Biochemist: The target is an HTH crp-type domain-containing protein: MQTPQNVAKLIPLKSKEPPQQLKFAPHIGRLAAFLQHHEHLNSHARAEANIIEVRRSDAEIAFHLGISMTALEQCFSELIRQKVIRLRGAFQIEILNSTRLSELARLKP

The starting nanobody, numbered sequentially, is: QLQLVESGGGLVQAGGSMRLSCAASRNTLYYAVGWHRQAPGKQRELVAKILDDSTDYADSVKGRFTISRDNTKNTVYLQMNSLKVEDTAVYYCAAKGFLSDPLYWGQGTQVTVSS

Structural biologist: Every structure and binding effect we discuss is computed rather than measured.

Biochemist: The binder's S100, in CDR3, hydrogen-bonds to target D58. Is the S100G mutant going to bind worse?

Structural biologist: No, it is predicted to bind better and becomes the running best. Glycine makes no lasting contact, so the interface doesn't explain the gain; perhaps the loop settles more easily.

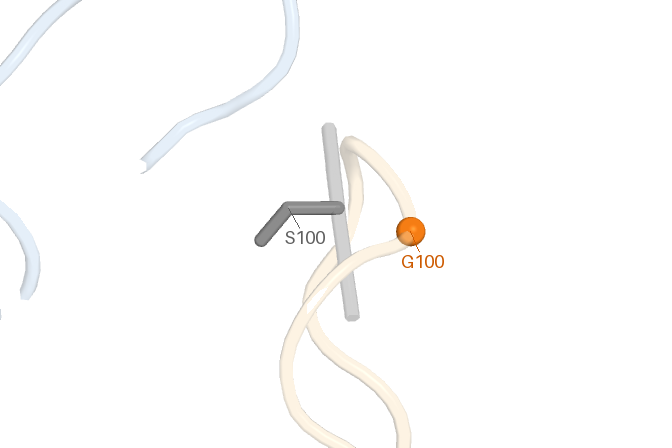
S100G, with the old binder overlaid on the new pose: old side chain gray, new orange, and target residues, blue elsewhere, too distant to draw. Each close-up shows one of several predicted models, with close polar atoms joined by dashes; a bond that most other predictions lack is treated as absent in the text.

Biochemist: L51 in CDR2 rests on target L87. In CDR3, F98 touches target L87, F91 and I93, and L99 touches target S57 and D58. Would you expect L51E/F98A/L99I to loosen the hold?

Structural biologist: Yes, greatly, with no reliable pose predicted. Removing an aromatic ring and adding charge beside a hydrophobic patch could both hurt, but their effects can't be separated.

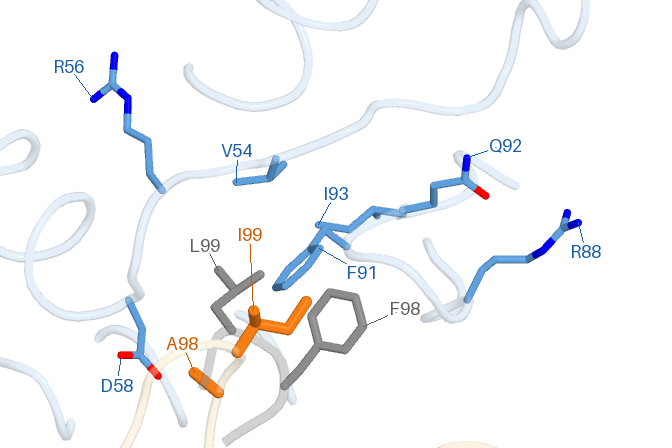
L99I and F98A on the earlier pose, with target residues including D58, F91 and I93.

Biochemist: In CDR1, R26 forms a salt bridge with target E73, while Y31 packs against it and hydrogen-bonds to it. CDR3's D101 sits near the like charge of target D58. What happens to binding in R26K/Y31T/D101T?

Structural biologist: It likely falls sharply, and no convincing pose emerges. Disturbing both partners of E73 may outweigh any relief from charge repulsion.

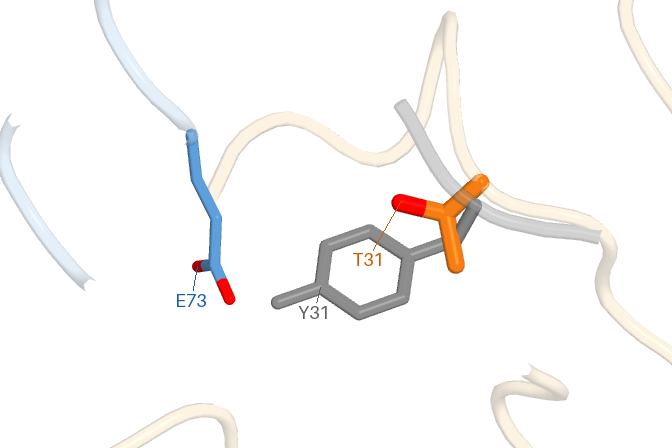
Y31T on the earlier pose, beside target E73.

Biochemist: CDR2's D52 just grazes target R86 and L87. Does D52G undermine what the running best does well?

Structural biologist: No, it builds on it in the prediction and is carried forward. Glycine has no stable contact, but the binder's neighboring D53 gains a salt bridge with target R86, possibly because a more flexible backbone lets it reach.

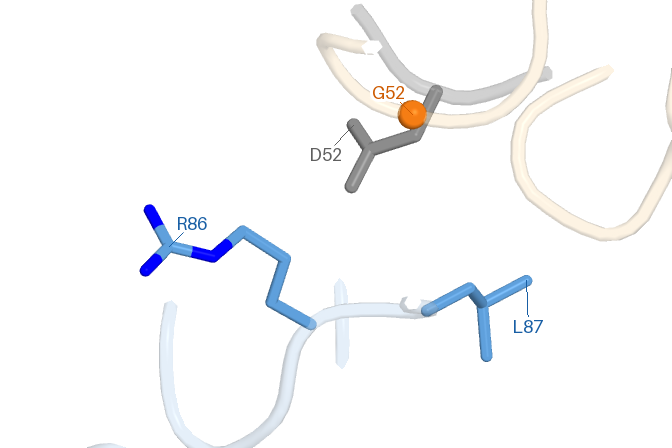
D52G with target R86 and L87.

Biochemist: The binder's G100 lightly brushes target D58. How do you rate G100Y?

Structural biologist: Harmful, most likely. Tyrosine lies against target R56, S57 and F91, but the binder's L29, D53 and L99 lose their respective contacts with target R81, R86 and F91. Accommodating the ring seems to cost more than it returns.

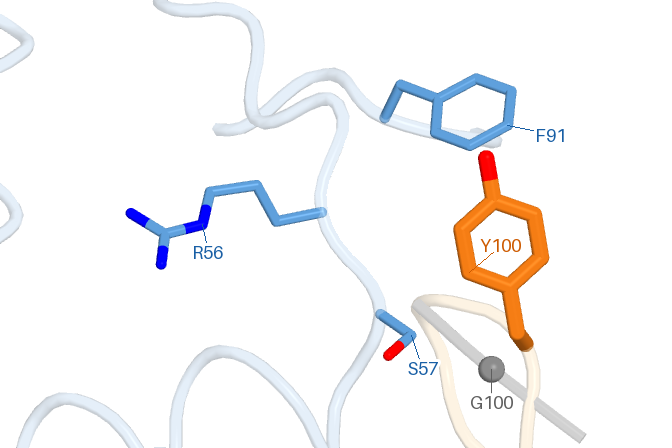
G100Y, with the old binder overlaid on the new pose, near target R56, S57 and F91.

Biochemist: CDR1's L29 nestles against target S77, I80 and R81. My colleague thinks L29F binds more poorly than the running best. Is that true?

Structural biologist: Yes, the prediction backs your colleague by a wide margin. There is no dependable pose to inspect, but a rigid ring may fit this helix surface less well than leucine.

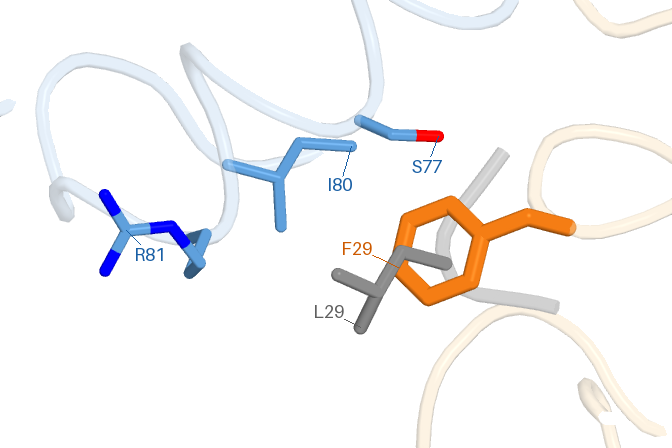
L29F with target S77, I80 and R81.

Biochemist: The binder's D53 has that salt bridge to target R86. Is D53W going to bind worse?

Structural biologist: Yes, predicted binding is far worse. Tryptophan packs against the arginine but cannot pair with its charge, which suggests that charge matters more than bulk here.

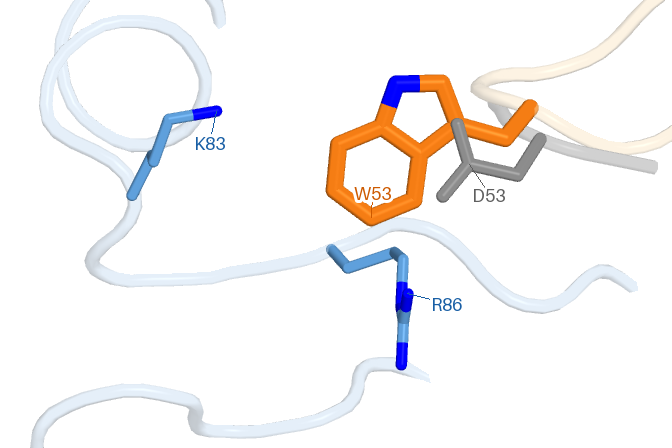
D53W with target K83 and R86.

Biochemist: The binder's L51 leans on target L87. Would you expect L51H to loosen the hold?

Structural biologist: Yes, the modelled hold loosens. Histidine only skims target L87 and G89, although the binder's L99 gains a backbone hydrogen bond to target D58. A polar ring is probably a poor replacement for leucine-to-leucine packing.

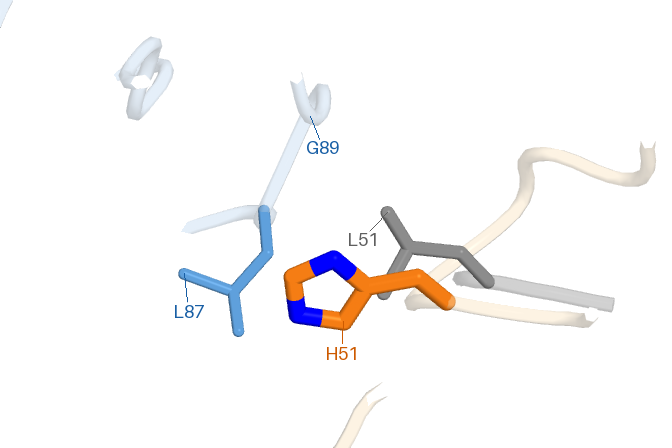
L51H with target L87 and G89.

Biochemist: In CDR1, L29 touches target S77, I80 and R81, and Y31 engages target E73. Between them, Y30 hydrogen-bonds to target D58 and packs against D58, E73 and F76. What happens with L29D/Y30R/Y31K?

Structural biologist: Binding likely drops steeply. D29 hydrogen-bonds to target S77, while R30 and K31 form salt bridges with target D58 and E73. But the pose shifts: the binder's L51 and F98 leave target L87, F98 trades target F91 for A90, and binder D101 nears target D58's like charge. The new charge pairs apparently cannot make up for the disrupted packing.

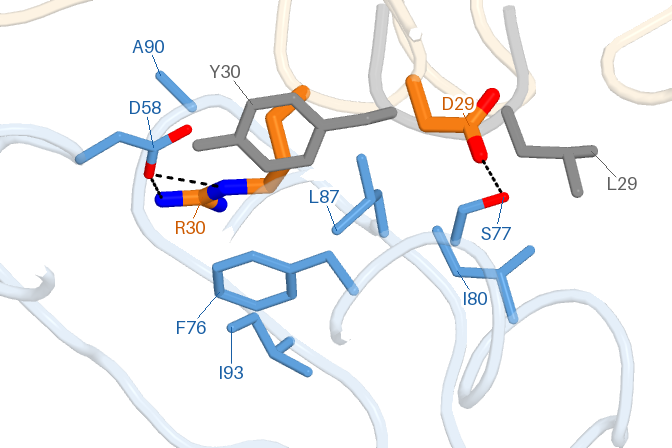
Y30R and L29D with target residues including D58, F76, S77 and L87.

Biochemist: The binder's R26 and D53 pair with target E73 and R86, and its N27 hydrogen-bonds to target S77. Does R26N/N27L/D53Q undermine the running best?

Structural biologist: Yes, severely, according to the prediction, which finds no trustworthy pose. Removing two charges and a hydrogen-bonding side chain is a plausible cause, though no single substitution can be blamed.

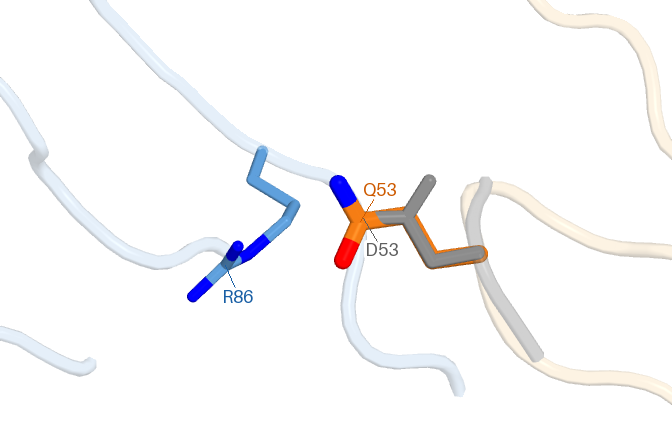
D53Q on the earlier pose, beside target R86.

Biochemist: The binder's F98 sits against target L87, G89, F91 and I93. Rate F98H for binding.

Structural biologist: Most likely harmful. Histidine makes only glancing contact with target D58, F91 and I93. Binder R26 gains packing against target E73, but that seemingly fails to offset the lost hydrophobic contact.

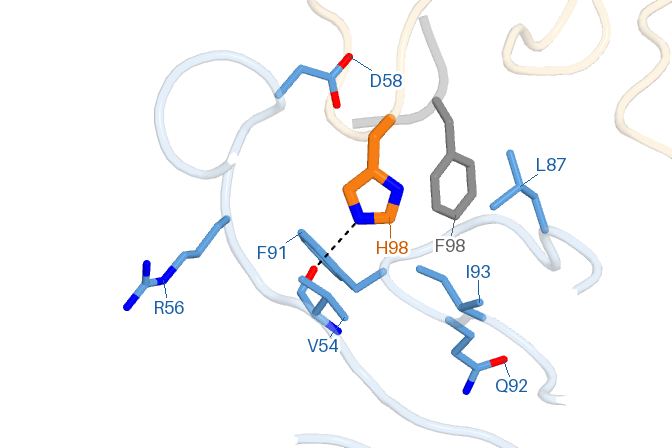
F98H with target residues including D58, L87, F91 and I93.

Biochemist: Back to the binder's L29, against target S77, I80 and R81. My colleague expects L29W to bind more poorly. Your opinion?

Structural biologist: I agree: computed binding is much poorer, with no well-defined pose. Together with phenylalanine, this suggests the site doesn't accommodate large aromatics.

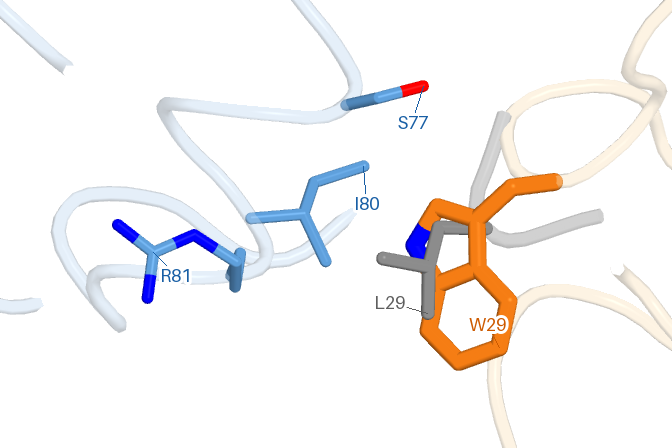
L29W with target S77, I80 and R81.

Biochemist: In CDR3, F98 covers target L87, G89, F91 and I93, G100 grazes target D58, and P102 has no lasting contact. Is F98H/G100S/P102Q going to bind worse?

Structural biologist: No, it is predicted to bind far better and becomes the running best. H98 now packs against target L87 and hydrogen-bonds to the backbone of target G89 and Q92. Binder L99 leaves target S57 and F91 but gains a backbone-to-backbone hydrogen bond with target D58. S100 hardly touches that aspartate, and Q102 has no steady partner.

Since histidine alone hurts, one or both accompanying substitutions may reshape the loop so that its ring nitrogens can reach the target's backbone.

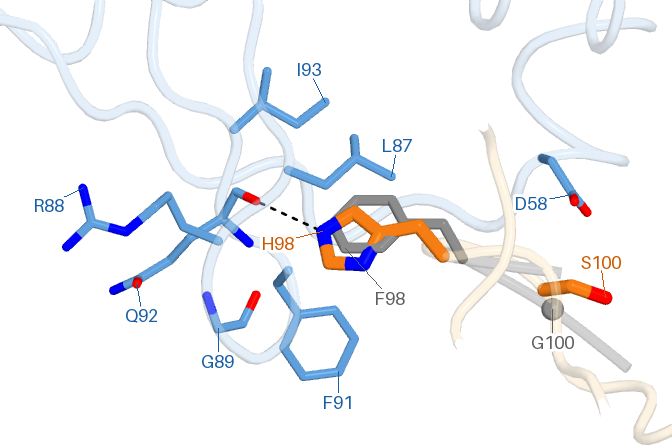
F98H and G100S with target residues including D58, L87, G89 and Q92.

Biochemist: CDR1's T28 makes no consistent target contact. Would you expect T28I to loosen the hold?

Structural biologist: No, the predicted hold is about unchanged, and the running best keeps threonine. Isoleucine finds no partner either, which probably explains the tolerance.

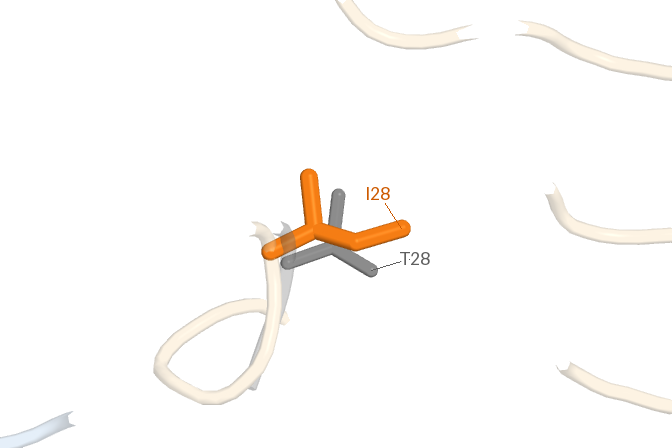
T28I, with no target residue near enough to draw.

Biochemist: The binder's restored S100 just brushes target D58. What happens to binding with S100N?

Structural biologist: It likely goes down a long way. Asparagine packs against and hydrogen-bonds to target D58, while binder L99 swaps target V54 for F91. As with tyrosine, a larger residue here may gain contacts at its neighbors' expense.

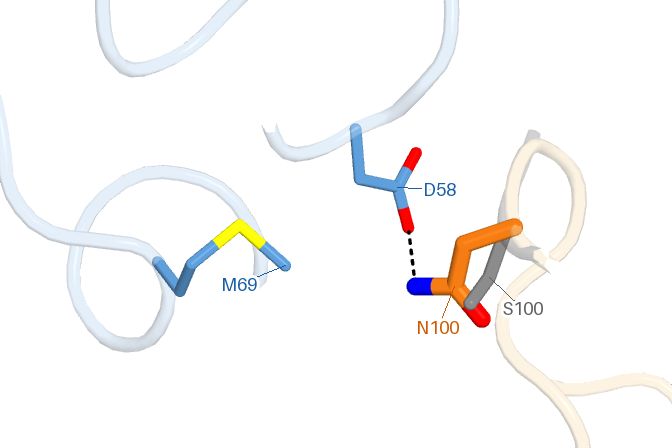
S100N with target D58 and M69.

Biochemist: The binder's Y31 meets target E73 through packing and a hydrogen bond. Does Y31N undermine the running best?

Structural biologist: Yes, the predicted loss is large. Asparagine scarcely reaches E73, presumably being too short. Binder Y30 picks up target I80 and L87, and binder L99 exchanges packing on target D58 for a backbone hydrogen bond, apparently without compensating.

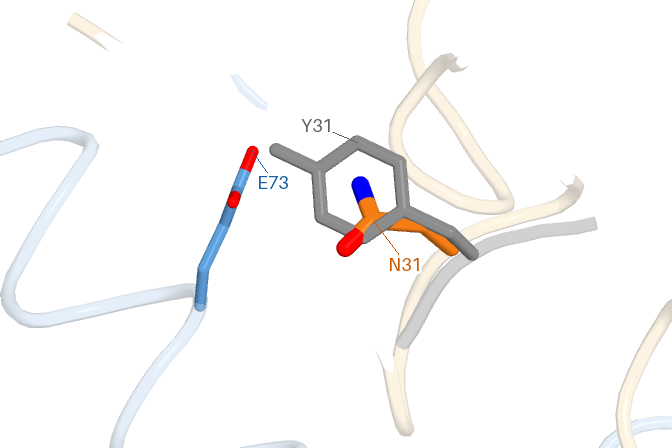
Y31N with target E73.

Biochemist: Which design is best overall?

Structural biologist: The one carrying D52G/F98H/P102Q, with position 100 back to serine. It has a confidently modelled interface and is predicted to bind far better than the start: QLQLVESGGGLVQAGGSMRLSCAASRNTLYYAVGWHRQAPGKQRELVAKILGDSTDYADSVKGRFTISRDNTKNTVYLQMNSLKVEDTAVYYCAAKGHLSDQLYWGQGTQVTVSS

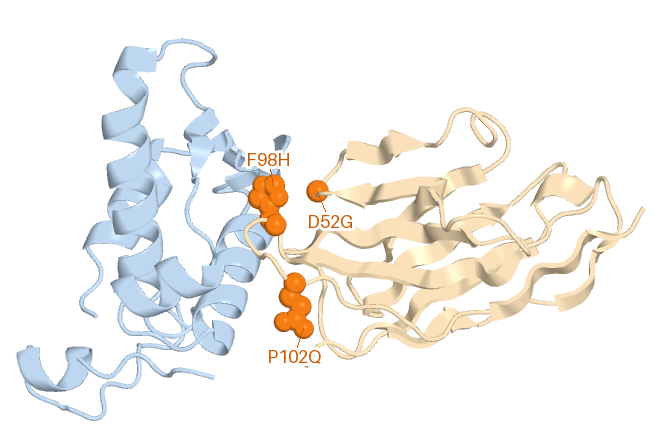
The final complex, target pale blue and binder pale orange, with side chains that differ from the start as orange spheres.

Biochemist: So what does this target want from a binder?

Structural biologist: In CDR1, the predictions favor positively charged R26 and aromatic Y31 at target E73, polar N27 at target S77, aliphatic L29 at target I80, and Y30 spanning target D58, E73 and F76. R26, N27 and Y30 change only in combinations, so their individual importance is less certain.

In CDR2, they favor hydrophobic L51 on target L87, glycine at 52, and acidic D53 facing target R86. In CDR3, they favor H98 and L99 hydrogen-bonding to the target's backbone, with histidine paying off only in the mutant that also has S100 and Q102.

They argue against aromatics at binder position 29, a short side chain at 31, polarity at 51, loss of charge at 53, and residues larger than serine at 100.